Scientist: The target is a LytR/AlgR family response regulator transcription factor from Arcicella. Its site is made mostly of strands and loops, and the binder is an antibody Fv.

Target: MKNQKDSEREIVNVGVDKIEVSDIVMLQATINYTIIYMNNGKQYLSAKTIKSYETLCKKESFLRIHRSYIINSEYLTDYSFVNSYVILSNTMKASISRRCRNQFKMYYVQRKKRMATQK

Starting design: VH: QVQLVQSGAEVKETGESLNISCKVSGNSLTSYWISWVRQMPGNGLEWMGRIDPSDSETNYRPSFQGHVTISADKSTSTAYLQWRSLKASDTAMYYCARQPGGDIIPIDQIRSFDIWGQGTMVTVSS VL: EIVMTQSPLTLPVTPGAPASISCRSSQSIPEIGGYTLVDWYLQKPGQSPQLLIYLVSKRYSGVPDRFSGSGSGTDFTLKISRVEAEDVGVYYCMQSHSGFDFGQGTRLEIK

Folding the sequences together gives this model.
């Protein structure tokens, strides 16, 4: 997957740790913190609001789907239009806000078309 | 070693303005949030608000919103607590405290108020 | 706003005896990644507060192992296995999941 190399190789320093943006599964707002969920099961906390991470949505795979959620669609494993949620990595559930329902549905249809033609 | 050094005690009258300071010595402020905590005479601790000095993002306890202003100067590693018009009820000890680490830290790491300033006593006479 | 209610408010203790301080929150404090954001602080007479326990049960650097913390949900406890004269002061719990709310304090005294 080389067309994502430049955007996925972005690195964020966490003390002595480095995290790759492409390894982020989702971000979840809490009242004081933003939780960052990694593909290896590690979790990080940021004292910044989730709004400060909306710049990630300039990357193709990251979507703000709820006031409390930014997801990485590379890890999307299920979607319920009726119940307005997604599942990431078969384990993590994120709600889709009413404002984002139709926009996400259109995105999901286009994503399925792209995946059907790029096998 | 990181230390938080606060400005000296203040004796003021109601209606006056005041700016008290909290200087971080030892290391840069860019990796820490600075909080202000009030302790009224004979009472416990009350969180007022905090600032990230790196971009001046602030959060306030709602009861202090609009009454005080929290600011920081990244170039001098100093955070400030400011009043435009003091009230007698502002008489208290004021502490600054920091949360350690960078903007993003692992969930099992410390993020508590691990270092505190020495306190600034503010006395407001009516 | 979460109200943190401490008990007792004043705790006289014989030197060498154990002490236990309770902190109850007005609502359950959720875990994040299996951890609960509740701290304990000590303010010795004439001093600034100092951190003792973070994440419910982790001792801060330099804190003696006679201090221990436990709890979940709404109920949190600080224990001192053998109280020493240097432990005199006011103990505060604090939650940092939703805002930052201190308990009203427990004054530990030697009798």
């Amino acid at each position: 997957m080389k067309n994502q190399k430049d955007s996925e190789r972005e690195i964020v320093n966490v003390g002595v740790d480095k995290i790759e943006v492409s390894d982020i599964v989702m971000l979840q707002a809490t009242i004081n913190y933003t939780i960052i969920y990694m593909n290896n099961g590690k979790q990080y906390l940021s004292a910044k609001t989730i709004k400060s991470y909306e710049t990630l949505c300039k990357k193709e795979s990251f979507l703000r789907i709820h006031r409390s959620y930014i997801i990485n669609s590379e890890y999307l494993t299920d979607y319920s239009f009726v119940n307005s949620y997604v599942i990431l990595s078969n384990t993590m559930k994120a709600s889709i806000s009413r404002r984002c329902r139709n926009q996400f549905k259109m995105y999901y249809v286009q994503r399925k078309k792209r995946m059907a033609t790029q096998k | 070693q990181v230390q938080l050094v606060q400005s000296g005690a203040e004796v003021k009258e109601t209606g006056e303005s005041l700016n008290i300071s909290c200087k971080v010595s030892g290391n840069s402020l860019t990796s820490y949030w600075i909080s202000w905590v009030r302790q009224m005479p004979g009472n416990g601790l009350e969180w007022m608000g905090r600032i990230d000095p790196s971009d001046s993002e602030t959060n306030y306890r709602p009861s202090f919103q609009g009454h005080v202003t929290i600011s920081a100067d990244k170039s001098t590693s100093t955070a400030y607590l400011q009043w435009r018009s003091l009230k007698a009820s502002d008489t208290a000890m004021y502490y600054c405290a920091r949360q350690p680490g960078g903007d993003i830290i692992p969930i099992d790491q410390i993020r508590s108020f691990d270092i505190w300033g020495q306190g600034t006593m503010v006395t407001v006479s009516s | 706003e979460i109200v943190m209610t401490q008990s007792p408010l004043t705790l006289p203790v014989t030197p060498g005896a154990p002490a236990s301080i309770s902190c109850r929150s007005s609502q359950s404090i959720p875990e994040i990644g299996g951890y609960t954001l509740v701290d304990w602080y000590l303010q010795k007479p004439g001093q600034s507060p100092q951190l003792l326990i973070y994440l419910v049960s982790k001792r801060y650097s330099g804190v003696p192992d006679r201090f221990s913390g436990s709890g979940s949900g709404t109920d949190f406890t600080l224990k001192i296995s053998r109280v020493e004269a240097e432990d005199v002061g006011v103990y505060y719990c604090m939650q940092s999941h939703s805002g930052f709310d201190f308990g009203q304090g427990t004054r530990l005294e030697i009798k």

How do they meet?

Colleague: Every structure here is computed, and every binding outcome comes from a predicted interface, not a measurement. Binder residues carry H: or L: for the heavy or light chain, target residues have no prefix, and numbering is sequential along each chain.

CDR-H3 pairs its backbone with the target strand at Gln43 and Leu45, while H:Ile104 rests against Val14, Ile36, Tyr44 and Tyr53. Acidic CDR-H2 residues form salt bridges with Lys48. CDR-L3 hydrogen-bonds to Asn32, and CDR-L1 covers Tyr33, Ile35 and Leu45.

Scientist: What happens with H:W33M in CDR-H1, H:R50K in CDR-H2 and L:F100W in CDR-L3?

Colleague: Predicted binding is stronger. H:Met33 still meets Ala47, and L:Trp100 offers Asn32 a larger ring. H:Lys50 loses the arginine's hydrogen bond to the Asn32 backbone, H:Asp103 loses its bonds to Ser46 and Ala47, and H:Ser54 gains one to Lys48. No single edit can take the credit. All three carry forward as the best design so far, which is always the parent and comparison for a new mutant.

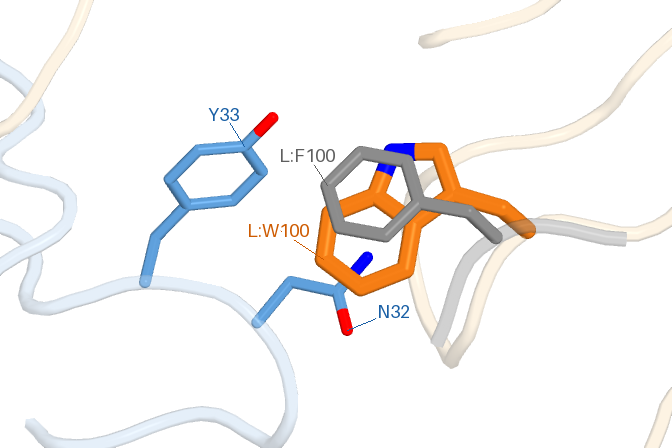
L:F100W beside Asn32 and Tyr33, with the old side chain gray, the new one orange and target residues blue. Throughout, dashed lines are the polar contacts of just the one model drawn; some don't hold up in repeat predictions, and the text doesn't count them.

Scientist: How about H:P106I with H:R111L, both in CDR-H3?

Colleague: This mutant ranks lower. Isoleucine keeps proline's contacts with Val14 and Tyr44, but neighboring H:Ile107 loses its backbone bond to Gln43. H:Leu111 only grazes Tyr33 and Leu45, where arginine lies against both and bonds to the Leu45 backbone. Either edit could be responsible.

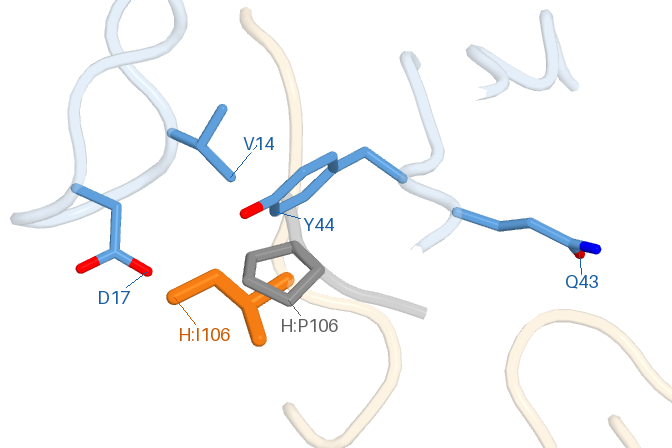
H:P106I with Val14, Asp17, Gln43 and Tyr44.

Scientist: And H:G101R, H:G102S and H:R111Y in the same loop?

Colleague: They are expected to reduce affinity. H:Tyr111 lies against Tyr33, Leu45 and Ala47, without arginine's hydrogen bond. Like the glycines they replace, H:Arg101 and H:Ser102 hardly reach the target. They may restrict the loop's shape while offering little in return.

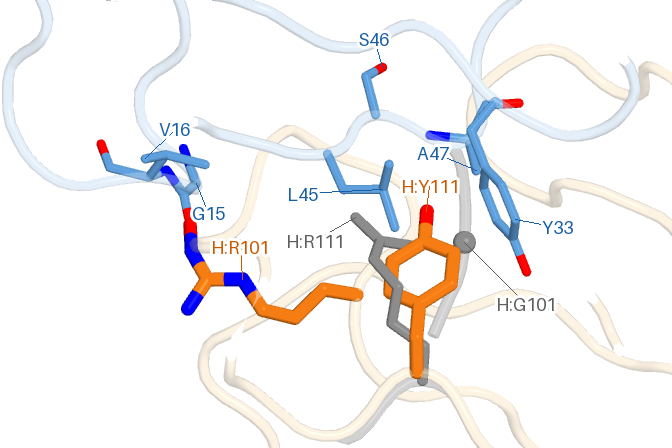
H:R111Y and H:G101R with target residues including Gly15, Tyr33, Leu45 and Ala47.

Scientist: What do H:G102L and H:P106T do together?

Colleague: Predicted binding is much weaker. H:Leu102 merely brushes Ala47 and Lys48, and H:Thr106 keeps Tyr44 but loses Val14. These small changes don't explain so large a drop, though replacing both a flexible glycine and a rigid proline could disturb the loop.

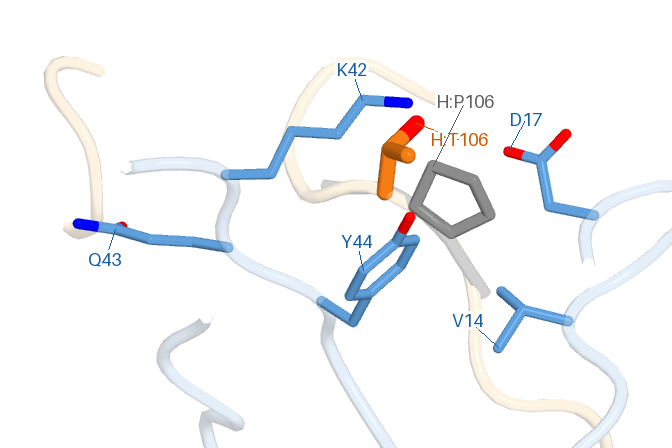
H:P106T with Val14, Asp17, Lys42, Gln43 and Tyr44.

Scientist: What about H:I105W alone, also in CDR-H3?

Colleague: It ranks about the same and isn't kept. The bond to Leu45 runs between backbones, so tryptophan makes it too. H:Arg111 loses its contacts with Tyr33 and Leu45, while H:Ile110 settles against Leu45, perhaps compensating.

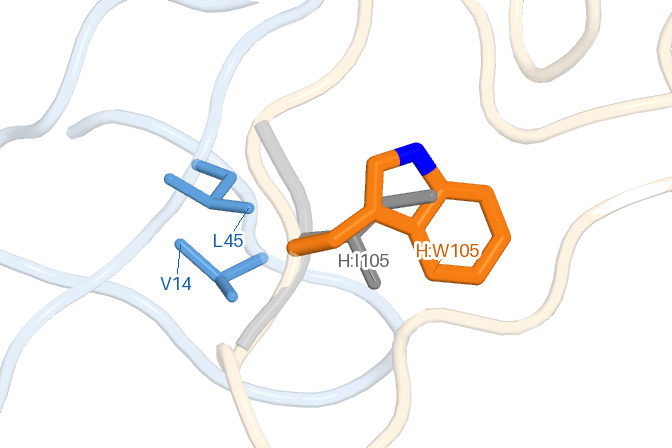
H:I105W beside Val14 and Leu45.

Scientist: How does H:D52V in CDR-H2 fare?

Colleague: Predicted binding is essentially unchanged, so aspartate stays. Valine trades the Lys48 salt bridge for nonpolar contact with Ala47. Among other shifts, H:Gln99 gains a hydrogen bond to Tyr33 and H:Asp103 gains one to Ala47. That salt bridge appears replaceable.

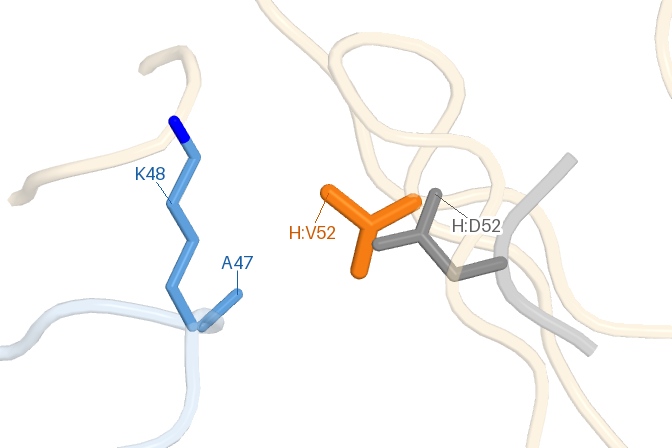
H:D52V beside Ala47 and Lys48.

Scientist: And H:P106V with L:I32V in CDR-L1?

Colleague: That is expected to be a weaker binder. The shorter L:Val32 still reaches Ile35 and Leu45, but H:Val106 loses Tyr44 and only skims Val14 and Asp17. The H:Ile107 bond to Gln43 disappears again, as does the H:Arg111 bond to Leu45. Proline may hold the backbone in position for strand pairing, though its effect isn't isolated.

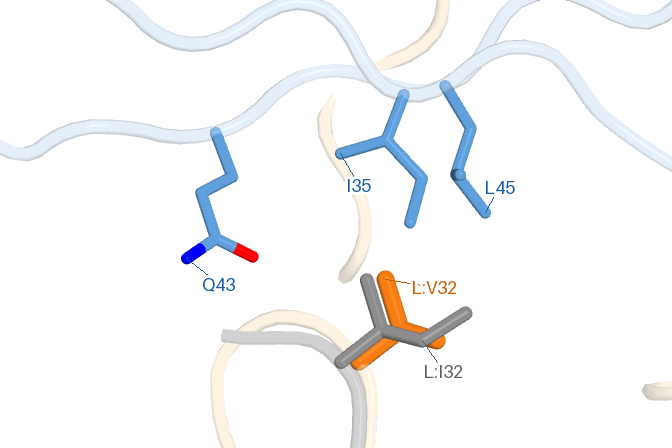
L:I32V with Ile35, Gln43 and Leu45.

Scientist: What comes of H:I105F with L:W100E?

Colleague: It ranks far lower. There is no reliable model of the complex, so the new contacts are unknown. Since H:105 tolerates bulky tryptophan, suspicion falls on swapping the ring beside Asn32 for a charged glutamate, but that is an inference.

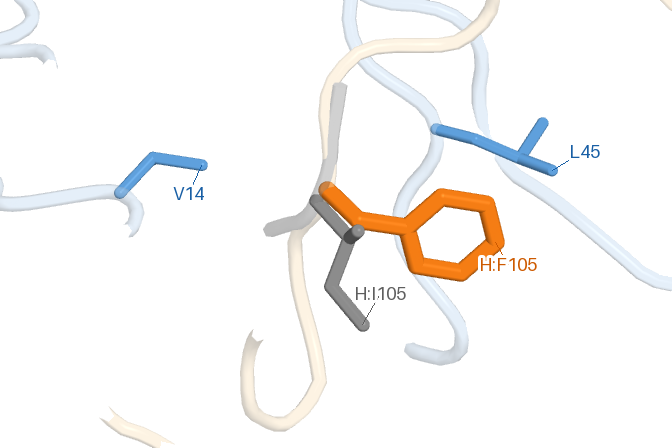
H:I105F beside Val14 and Leu45.

Scientist: What does H:I110L in CDR-H3 do?

Colleague: It is expected to enhance affinity, and it joins the best design so far. Isoleucine has no consistent contact here, whereas leucine lies against Tyr33 and Leu45, and H:Arg111 gives up both. Branching farther from the backbone probably lets the same amount of hydrocarbon fit this patch better.

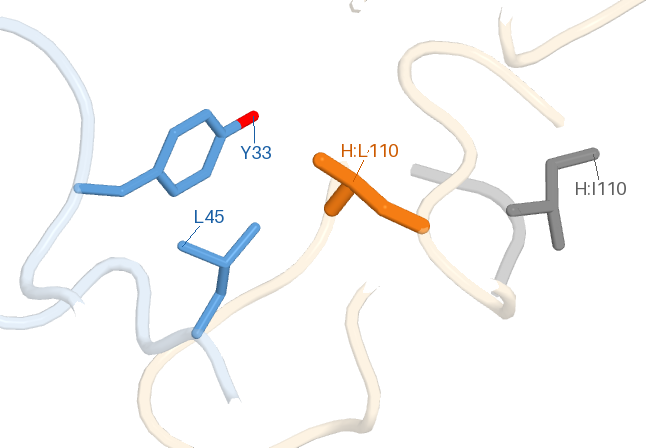
H:I110L beside Tyr33 and Leu45.

Scientist: How about H:D52Q with H:P106V?

Colleague: Predicted binding is weaker. Neutral glutamine cannot keep the Lys48 salt bridge, and H:Asp55 loses its own too. H:Val106 retains Tyr44 but not Val14, H:Ile107 stops packing against Gln43, and H:Gly102 loses a backbone bond to Ser46. Given that H:D52V is tolerated, the proline edit seems the likelier cause.

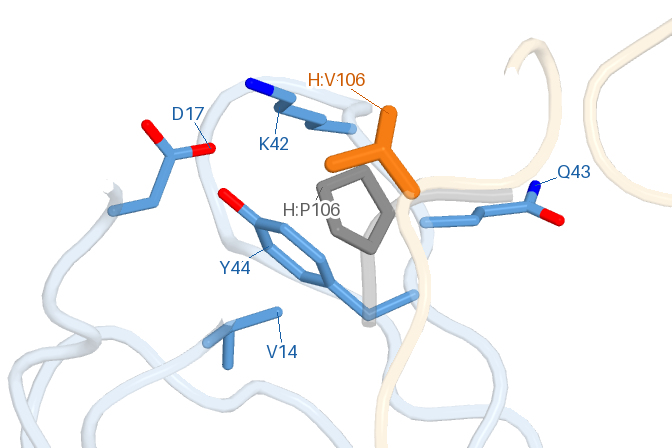
H:P106V with Val14, Asp17, Lys42, Gln43 and Tyr44.

Scientist: And H:I105L?

Colleague: The ranking holds about level, and isoleucine stays. Leucine makes the same backbone bond to Leu45 and adds nothing new, which fits a position that accepts different hydrophobic shapes.

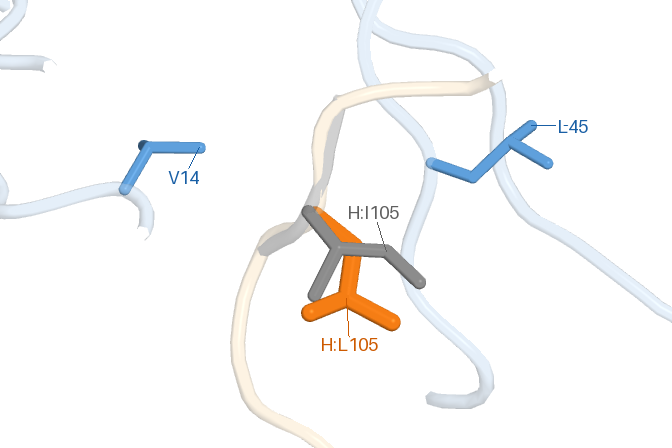
H:I105L beside Val14 and Leu45.

Scientist: What happens with H:G101A by itself?

Colleague: It is expected to reduce affinity. In the best design so far, H:Gly101 bonds backbone to backbone with Ala47, but alanine scarcely reaches that residue. The bond to Ser46 also passes from H:Gly102 to H:Asp103. Even a methyl group may disfavor the shape this stretch needs.

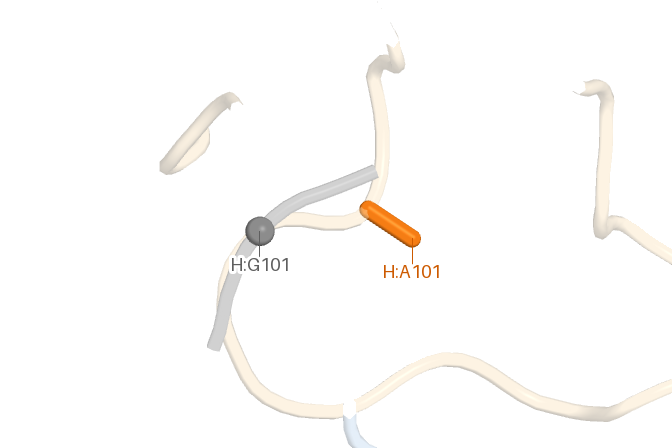
H:G101A with the old binder laid onto the new pose and no target residue close enough to draw.

Scientist: What about L:L37K in CDR-L1?

Colleague: This one ranks lower. Lysine contacts Tyr33 as leucine does, but H:Gly102 loses its bond to Ser46. A charged group may be costly where the tyrosine ring partly shields it from water.

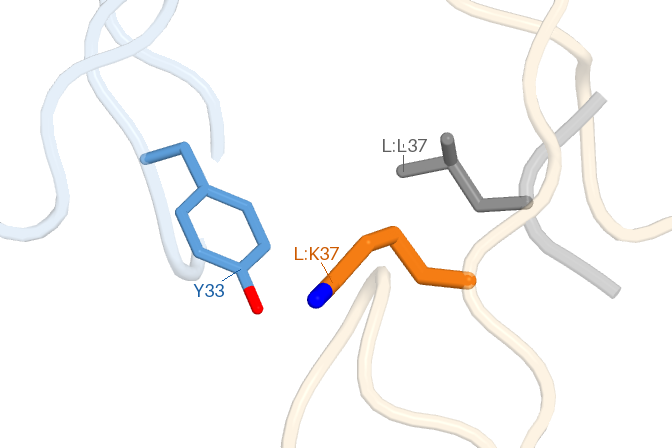
L:L37K beside Tyr33.

Scientist: How does H:S54F in CDR-H2 compare?

Colleague: Expected affinity is about the same, so the edit is left behind. Serine only grazes Lys48, and phenylalanine finds no lasting partner. Extra hydrophobic surface apparently has nothing to cover here.

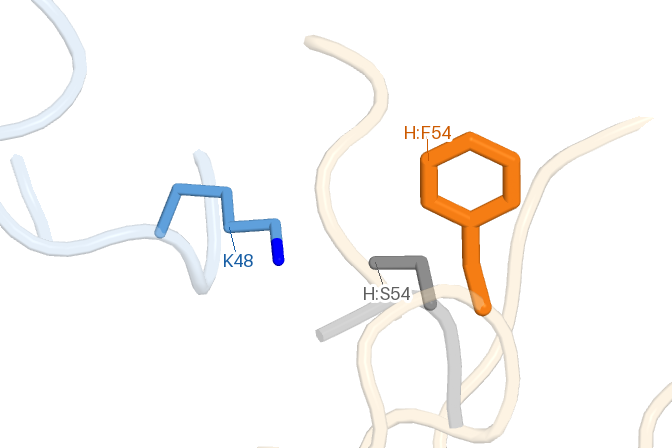
H:S54F with Lys48.

Scientist: And H:G101K with H:G102S?

Colleague: This is expected to be a much weaker binder. The glycines' backbone bonds to Ala47 and Ser46 both vanish, as does the packing of H:Ile107 against Gln43. Lysine makes no stable contact, and serine just brushes Ala47. That again suggests the loop relies on glycine's flexibility to approach the target.

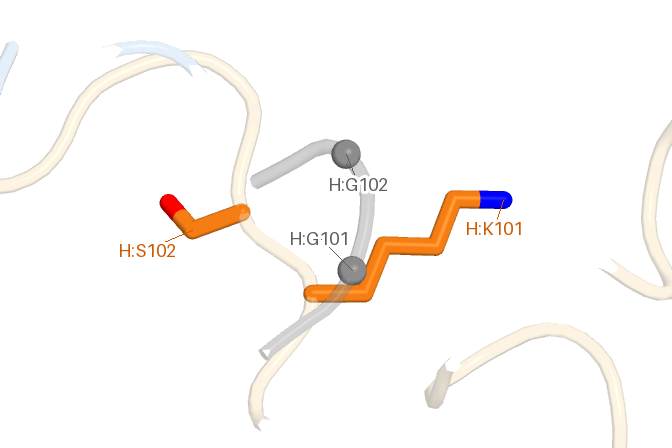
H:G102S and H:G101K with the old binder laid onto the new pose and no target residue close enough to draw.

Scientist: What do H:I105M and L:L37F do together?

Colleague: Predicted binding is stronger, and both are kept. H:Met105 preserves the backbone bond to Leu45 and now also packs against it, perhaps helped by its flexible, unbranched side chain. L:Phe37 keeps the Tyr33 contact, offering an uncharged ring that may suit tyrosine better than leucine or lysine does. Their contributions can't be separated.

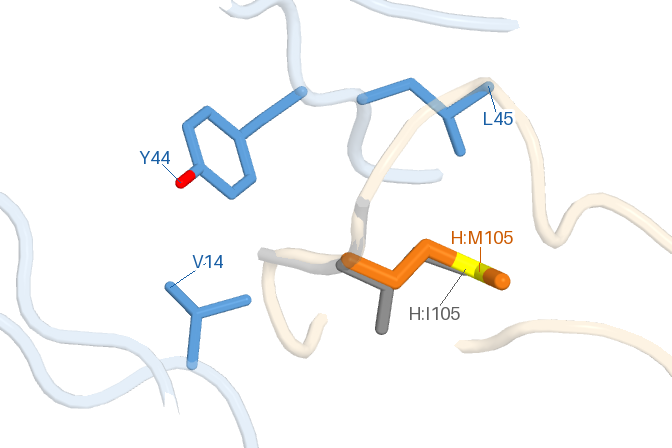
H:I105M with Val14, Tyr44 and Leu45.

Scientist: Which design is best overall?

Colleague: The one carrying H:W33M, H:R50K, H:I105M, H:I110L, L:L37F and L:F100W. It ranks far higher than the start, and its interface is confidently predicted.

Final design: VH: QVQLVQSGAEVKETGESLNISCKVSGNSLTSYMISWVRQMPGNGLEWMGKIDPSDSETNYRPSFQGHVTISADKSTSTAYLQWRSLKASDTAMYYCARQPGGDIMPIDQLRSFDIWGQGTMVTVSS VL: EIVMTQSPLTLPVTPGAPASISCRSSQSIPEIGGYTFVDWYLQKPGQSPQLLIYLVSKRYSGVPDRFSGSGSGTDFTLKISRVEAEDVGVYYCMQSHSGWDFGQGTRLEIK

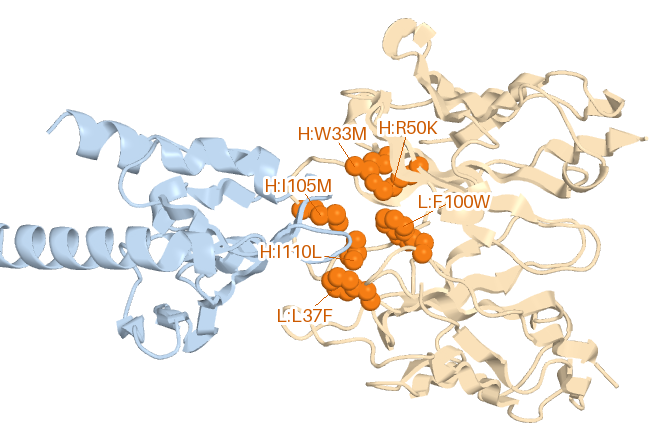
The whole final complex, with the target pale blue, the binder pale orange and side chains that differ from the start as orange spheres.

Scientist: So what does this target want from a binder?

Colleague: The predictions favor a CDR-H3 whose backbone bonds along Gln43, Leu45, Ser46 and Ala47, with glycines at H:101 and H:102 and proline at H:106. Every mutant replacing any of these ranks lower, although only H:Gly101 is changed alone.

Around that backbone they favor hydrophobic side chains: H:Ile104 against Val14, Ile36 and Tyr44, H:Met105 and H:Ile107 against Leu45, and L:Ile32 against Ile35. Leucine at H:110, spanning Tyr33 and Leu45, is the one gain traced to a single edit. The best design also sets aromatic L:Phe37 against Tyr33 and L:Trp100 against Asn32, which the CDR-L3 backbone holds by hydrogen bonds.

The predictions argue against side chains in place of the glycines, loss of the proline, lysine at L:37 and probably glutamate at L:100. Bulk at H:54 offers no expected gain, and the H:Asp52 salt bridge seems to matter less than backbone pairing and a close nonpolar fit.